# Side-chain substitutions in a minibinder against a VapC ribonuclease

The target is a VapC toxin family PIN domain ribonuclease from Comamonadaceae.

Target sequence: MSLEVGVGSEVAAQLGAQVGLESGSEVGTPQRHSAVADGIQAPTRRVLDTNIVLDLWVFDEPQAEALRTSVESGSTEWLATAAMREELARVLAYPQIAKRLMHRQLPASAVLGHFDRWAQLQPDAPKAPYACKDADDQKFIDLAVQHTATLHSKDAQVLCMKKRLERCGVALNPMTA

Starting binder sequence: MSESEREREKREARKWSVKLFANDIRSILEQIEENPESISPEELRAYLKRAEERLEDLLAMFQ

This is the structural model for those sequences.
């Protein structure tokens, strides 16, 4: 107990979070360190919109490298449904996506292979309390809410739901460790 | 497959792709705007190159 690092930054309590950092009030356990205490590391559960999956393995976006690495290393538990695989397969055949695959000499089967290798298939989730204006995106929201998983998406109709998702315990596009 | 199904699939593919590229461009611009004083010239160049690619993708859909 006395080995606990005291709340070294009582300064944050001063002029109401003058520090602006706040979170450093105690060295508590960033999710990274919880493994030391338990001896078992729980991976972060995430649901990935199709546009994110394309960033990982079709567009090879540099900003997506941390997320891709976390999926491939197992520190992310990627939850998905068969309907999401079906959407990915359809999207990979869309002309502009297929053109990009051809330019990169990537078959659609290679991208689907990443899904098959790393996604953990789940049953369809029940409908969440909040509906997305884009009905095609509802399945990602439903699954994230059901599992209290983080959700990654660049879709404007999903982004506008950030506060509603937070009420359901779903962080939207958090920083990837 | 009926002709009406083929037309629906083409319309859906175009709508989805336009939305994808528009969302990508918006995301890139937001990343640039987020840290205007600390973004390095290298980072800015990389963001702008990606945005140019997405603009080219959009233009190619309207050839």
């Amino acid at each position: 107990m006395s080995l606990e690092v005291g709340v070294g930054s009582e300064v944050a309590a001063q002029l109401g979070a003058q520090v602006g950092l706040e979170s450093g009030s105690e060295v508590g356990t960033p999710q990274r360190h919880s493994a030391v205490a338990d001896g078992i590391q729980a991976p972060t559960r995430r649901v990935l919109d199709t546009n994110i999956v394309l960033d990982l393995w079709v567009f090879d976006e540099p900003q997506a490298e941390a997320l891709r690495t976390s999926v491939e290393s197992g520190s992310t538990e990627w939850l998905a449904t068969a309907a999401m695989r079906e959407e990915l397969a359809r999207v990979l055949a869309y002309p502009q996506i297929a053109k990009r695959l051809m330019h990169r000499q990537l078959p659609a089967s290679a991208v689907l292979g990443h899904f098959d290798r790393w996604a953990q298939l789940q049953p369809d989730a029940p409908k969440a309390p909040y509906a997305c204006k884009d009905a095609d995106d509802q399945k990602f929201i439903d699954l994230a809410v059901q599992h209290t998983a983080t959700l990654h998406s660049k879709d404007a109709q999903v982004l506008c739901m950030k506060k509603r998702l937070e009420r359901c315990g779903v962080a939207l596009n958090p920083m990837t460790a | 497959m009926s002709e009406s199904e083929r037309e629906r699939e083409k319309r859906e593919a175009r709508k989805w792709s336009v939305k994808l590229f528009a969302n990508d461009i918006r995301s890139i611009l937001e990343q640039i705007e987020e840290n205007p004083e600390s973004i390095s010239p290298e980072e800015l160049r990389a963001y702008l190159k990606r945005a140019e690619e997405r603009l080219e993708d959009l233009l190619a859909m309207f050839q």

All structures and binding changes described here are computed predictions, not measurements.

## Polar contacts around target E61 and K154

The first mutant combines R26M, Q31S and R50H. Binder R26 grazes target K154 and A156, binder Q31 grazes target Q63, and binder R50, on helix 2, forms a salt bridge with target E61 and a hydrogen bond with Q63. Against the incumbent, here the starting design, the mutant loses heavily on predicted affinity. It cannot be placed reliably on the target. A shorter, mostly neutral histidine probably cannot keep the salt bridge, although its effect is not isolated.

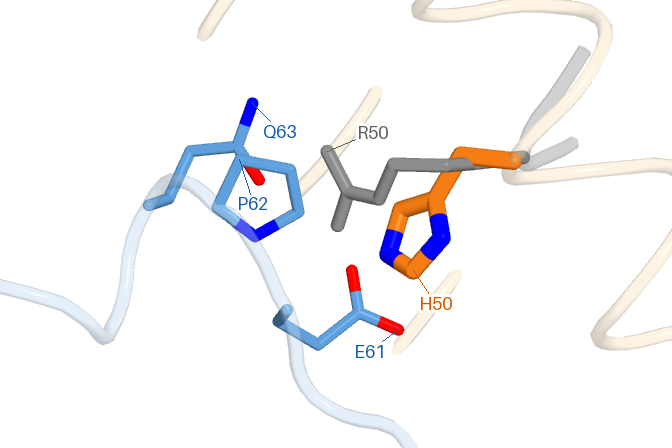
R50H laid onto the incumbent's pose, with the old side chain gray, the new one orange, and target E61, P62 and Q63 blue. These views use one predicted model apiece and draw its polar contacts as dashes; some don't hold up in repeat predictions, and the text doesn't count them.

S27D, L29F and M61T alter a serine lying against target K154, a leucine without stable target contact, and a methionine resting on target Q96. According to the prediction, this mutant binds far worse than the incumbent. The binder shifts, its D27 pairs with target K154 but approaches target E61, and its T61 only brushes target Q96. Repulsion between the acids and reduced packing may both contribute.

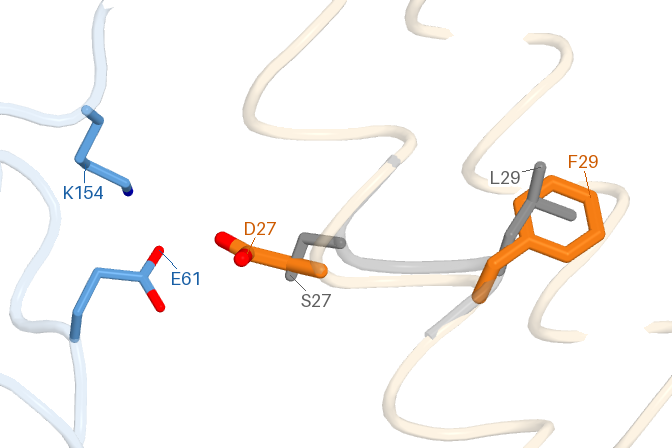
S27D and L29F with target E61 and K154, the old binder laid onto the new pose.

## Helix 1 and the surface around target N51 and F59

The next mutant carries L20K, R26T, E53Y and R54M. Binder L20 sits against target N51, L54 and F59, and binder R54 pairs with target E61, while positions 26 and 53 make little or no contact. These substitutions make for a much worse predicted binder. Binder K20 hydrogen-bonds to target N51 but lies near target K154, and binder M54 loses touch with the target. Adjacent positive charges and the missing salt bridge are plausible costs.

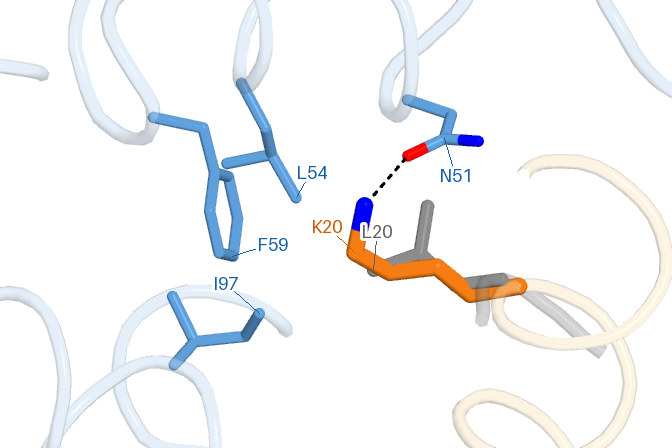
L20K with target N51, L54, F59 and I97.

N23F alone replaces an asparagine that leans on target K154. Built from the incumbent, the mutant is predicted to be much the weaker binder. The new ring meets target F59 in a shifted pose, separating binder L20 from target N51 and binder F21 from target Q96. The aromatic contact seems to come at the expense of neighboring ones.

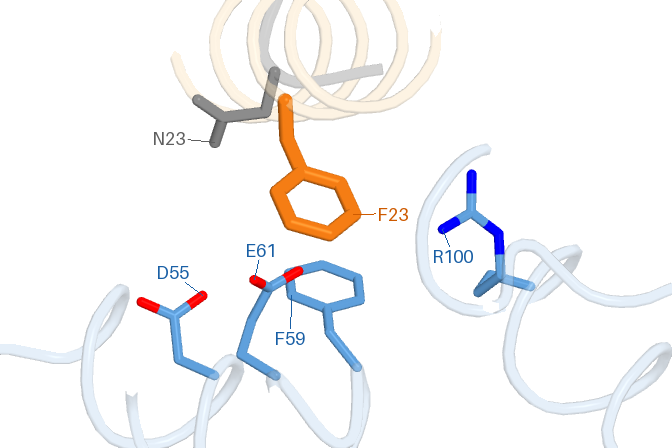
N23F with target D55, F59, E61 and R100, the old binder laid onto the new pose.

K19A, Y47H, D57N and M61F come together. Binder K19 bridges target D134 and D155, binder D57 pairs with target R100, and binder M61 rests on target Q96; position 47 has no regular partner. Against the incumbent, the mutant loses by a wide margin on computed affinity. No dependable pose emerges. Removing the lysine's charge from an acidic patch is one possible cause among several.

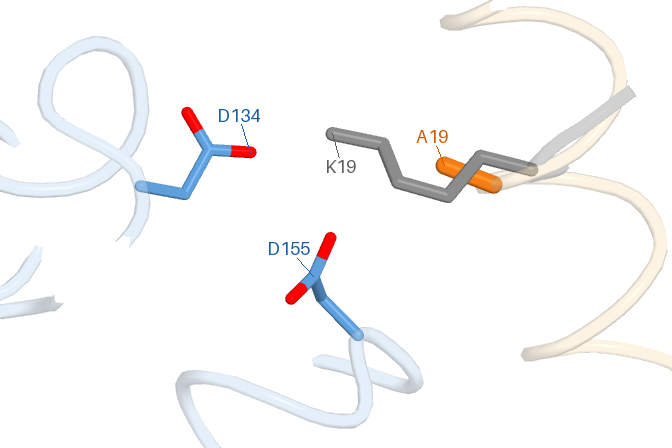
K19A laid onto the incumbent's pose, with target D134 and D155.

K19M, N23R, Q31L and R50Y change the same lysine, together with the binder residues facing target K154, Q63 and E61, respectively. The prediction has this mutant binding far worse than the incumbent. In a different pose, binder R23 pairs with target D55 and E61 but approaches the positive K154. Binder M19 meets target N51, and binder Y50 merely skims target R100. The new salt bridges apparently do not compensate for those lost at positions 19 and 50.

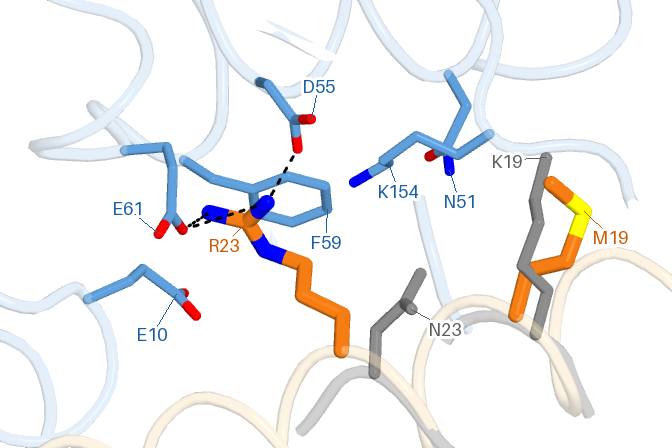
N23R and K19M with target E10, N51, D55, F59, E61 and K154, the old binder laid onto the new pose.

L20Q, D24E and R50S affect the leucine over target N51, L54 and F59, an aspartate paired with target K154 near D55, and the arginine paired with target E61. They make for a far worse binder in the model. Binder Q20 makes only glancing contact, E24 keeps both charged neighbors, and S50 offers target E61 a hydrogen bond in place of a salt bridge. The loss may reflect weaker charge pairing and packing surrendered without a polar bond in return.

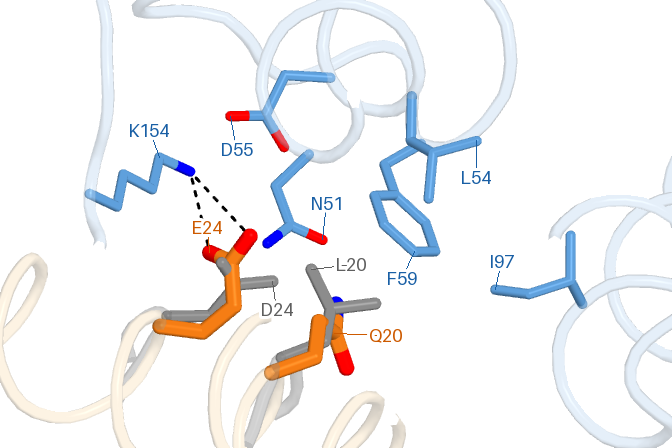
L20Q and D24E with target N51, L54, D55, F59, I97 and K154.

E12D, K19I and D24W replace a glutamate that brushes target Y94, the lysine bridging target D134 and D155, and the aspartate paired with target K154. Derived from the incumbent, this mutant is expected to be much the weaker binder. Its placement is uncertain, but exchanging paired charges for bulky hydrophobic groups probably suits this charged surface poorly.

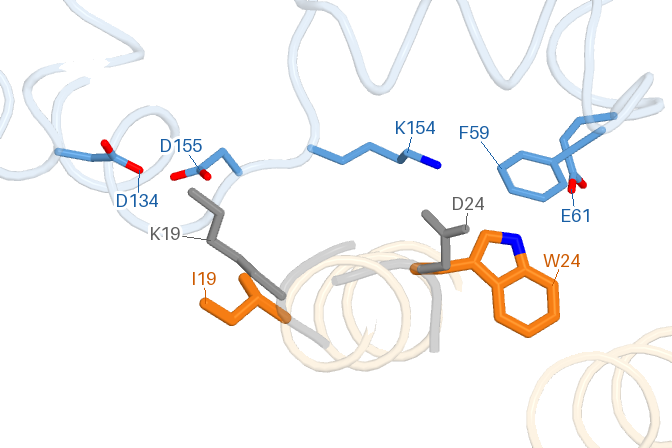
D24W and K19I laid onto the incumbent's pose, with target F59, E61, D134, K154 and D155.

V18S, L20N and A60G alter a valine with no lasting target contact, the leucine over target N51, L54 and F59, and an alanine grazing target Q96. Against the incumbent, the mutant loses heavily on predicted affinity. Binder N20 exchanges the leucine's packing for a hydrogen bond to target N51, while binder W16 leaves target T50 and binder F21 leaves target Q96. Serine, asparagine and glycine all tend to form helices poorly, which may matter in combination, but no single substitution can be blamed.

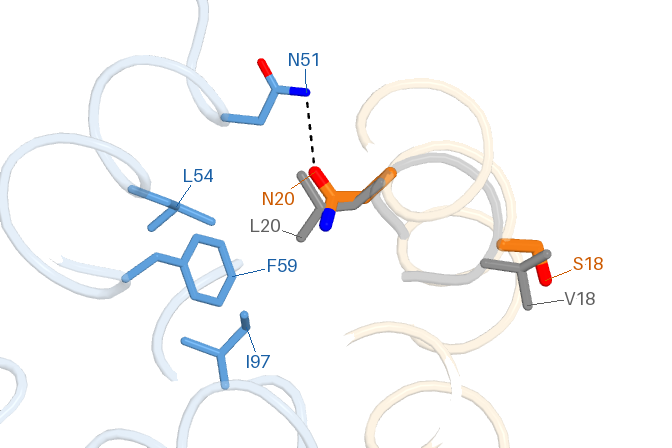
L20N and V18S with target N51, L54, F59 and I97.

## The surface around target Y94 and Q96

S17Q lengthens a helix 1 serine that only just reaches target Y94 and Q96. According to the prediction, the mutant binds better than the incumbent. The glutamine lies against both residues and hydrogen-bonds to the backbone of target Q96, suggesting that it spans a gap serine leaves open. S17Q is carried forward.

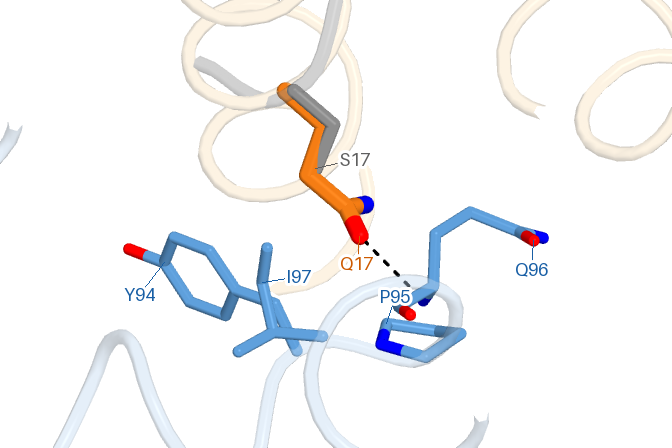
S17Q with target Y94, P95, Q96 and I97.

On this background, L20N, D57L and A60G replace the leucine over target N51, L54 and F59, the aspartate paired with target R100, and the alanine beside target Q96. They make for a better predicted binder, and all three are retained. Binder N20 again hydrogen-bonds to target N51. Binder L57 settles against target F59 and Q96, with a backbone hydrogen bond to the latter, and binder R54 no longer sits near the like charge of target R100.

Nonpolar packing at position 57 may be worth more than the exposed salt bridge. However, the earlier mutant with L20N and A60G also carried V18S and lacked S17Q, so the reversal cannot be assigned to D57L alone.

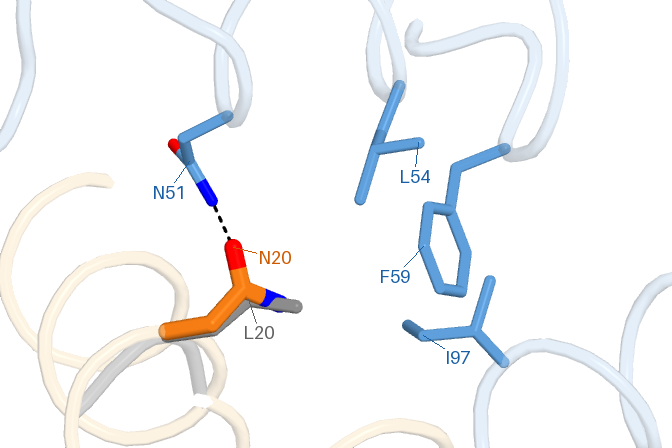
L20N with target N51, L54, F59 and I97.

A13I enlarges a helix 1 alanine resting on target Y94. Built from the new incumbent, the mutant is predicted to be neither appreciably stronger nor weaker. Isoleucine meets the same tyrosine, and its extra bulk seems to find no further partner. Alanine stays.

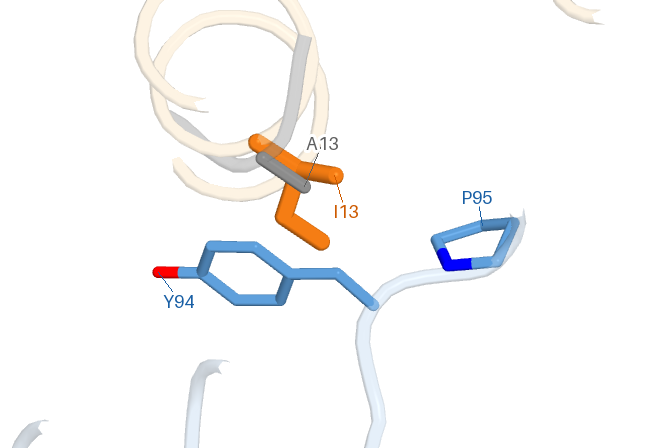
A13I with target Y94 and P95.

## The acidic patch and the rim

E12Y, K19R and L57W are tested together. In the incumbent, binder E12 skims target Y94, binder K19 pairs with target D134, D137 and D155, and binder L57 contacts target F59 and Q96. The mutant loses to it on modelled affinity. The tyrosine remains marginal and the arginine preserves the salt bridges, while the tryptophan keeps its packing partners but lacks the backbone hydrogen bond. Packing against target P62 and Q63 is also lost, so the larger side chains may disturb the binder's seating.

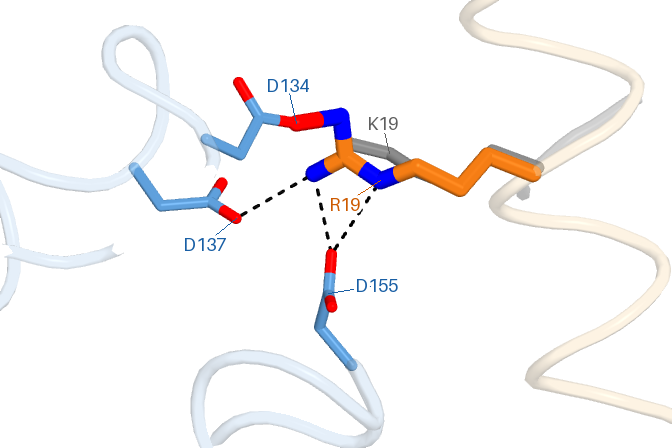
K19R with target D134, D137 and D155.

E30R reverses the charge of a helix 1 residue without a consistent target partner. According to the prediction, the mutant binds about as well as the incumbent, which is kept. The arginine brushes target L159, while binder R26 loses its hydrogen bond to the backbone of target K154. These peripheral changes may be minor or may cancel.

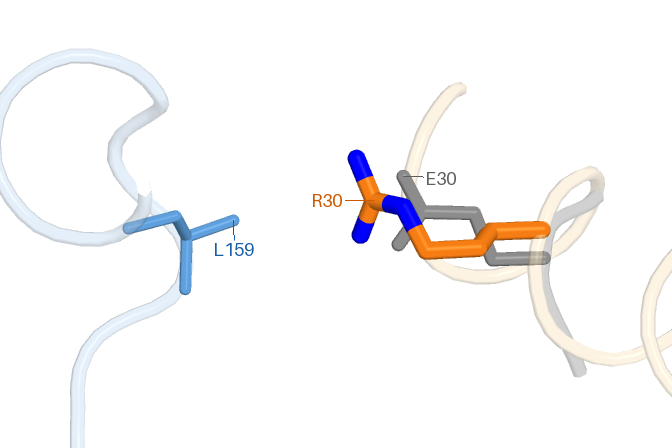
E30R with target L159.

## From target Q96 across to N51

S4G, P36R, Y47A and M61L span both helices and the loop, but among the old residues only M61 has a steady partner, target Q96. Together they make for a better predicted binder, which becomes the incumbent. Binder L61 still rests on target Q96, and the others remain out of regular contact. The contacts do not explain the gain.

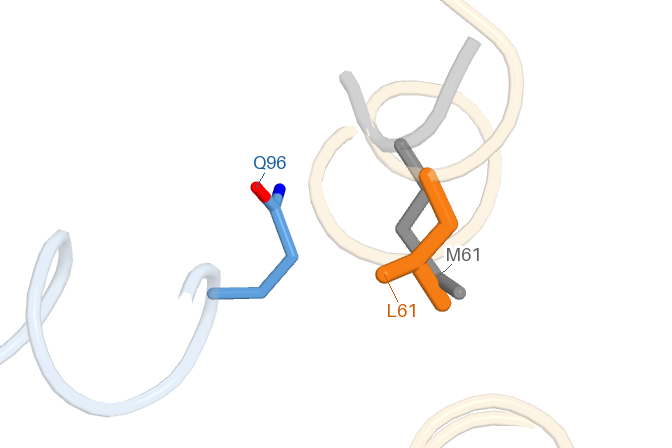
M61L with target Q96.

N20W, S27Q and Q31T replace the asparagine bonded to target N51 and the residues lying against target K154 and Q63. Made from the incumbent, this mutant is the weaker binder in the model and is set aside. The tryptophan covers target N51, L54, F59 and K154 and bonds to the N51 backbone. Binder Q27 hydrogen-bonds to target D55, while binder T31 loses contact. Binder D24 also gives up a hydrogen bond to target N51 and lies near target E61, so disturbance of the polar network may outweigh the added packing.

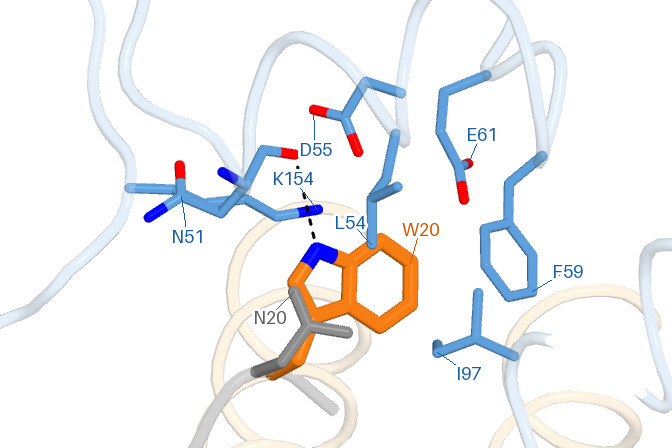
N20W with target N51, L54, D55, F59, E61, I97 and K154.

## The interface as a whole

The best design carries S4G, S17Q, L20N, P36R, Y47A, D57L, A60G and M61L. It is predicted to bind far better than the starting design, through a confidently modelled interface.

Final binder sequence: MSEGEREREKREARKWQVKNFANDIRSILEQIEENRESISPEELRAALKRAEERLELLLGLFQ

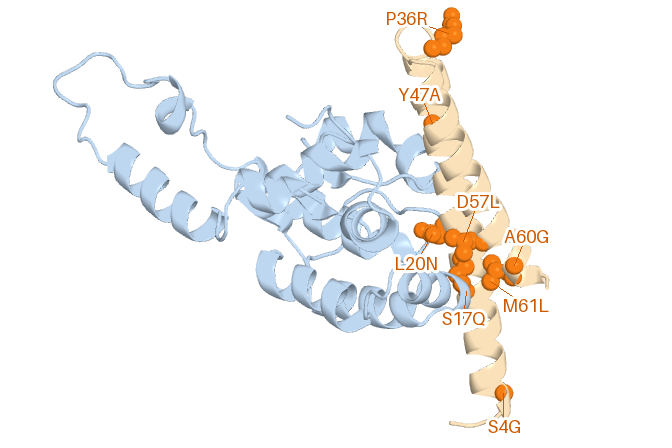
The final complex, with the target pale blue, the binder pale orange, and side chains that differ from the start as orange spheres.

On helix 1, the predictions favor glutamine at position 17, which reaches target Y94 and the Q96 backbone and is the only gain isolated by a single substitution. Beside it, binder W16 covers target T50, L54, V91 and Y94, and binder F21 meets target Q96 and I97, although neither is tested by substitution. Position 20 accommodates leucine or, in a suitable background, an asparagine bonded to target N51. On helix 2, the favored combinations place leucine at 57, against target F59 and Q96, and at 61, against Q96.

Around this packing, the predictions favor complementary charges: a positive residue at 19 for target D134 and D155, aspartate at 24 for target K154, and arginines at 50 and 54 for target E61. Every mutant that removes one of these charges fares far worse, though always alongside other substitutions. The predictions disfavor phenylalanine at 23 and, less certainly because the substitutions come in groups, lysine at 20, aspartate at 27 and tryptophan at 20 or 57. Isoleucine at 13 and arginine at 30 offer no clear advantage. Overall, added contacts are favored when they fill a gap while leaving the binder's pose and these charge pairs in place.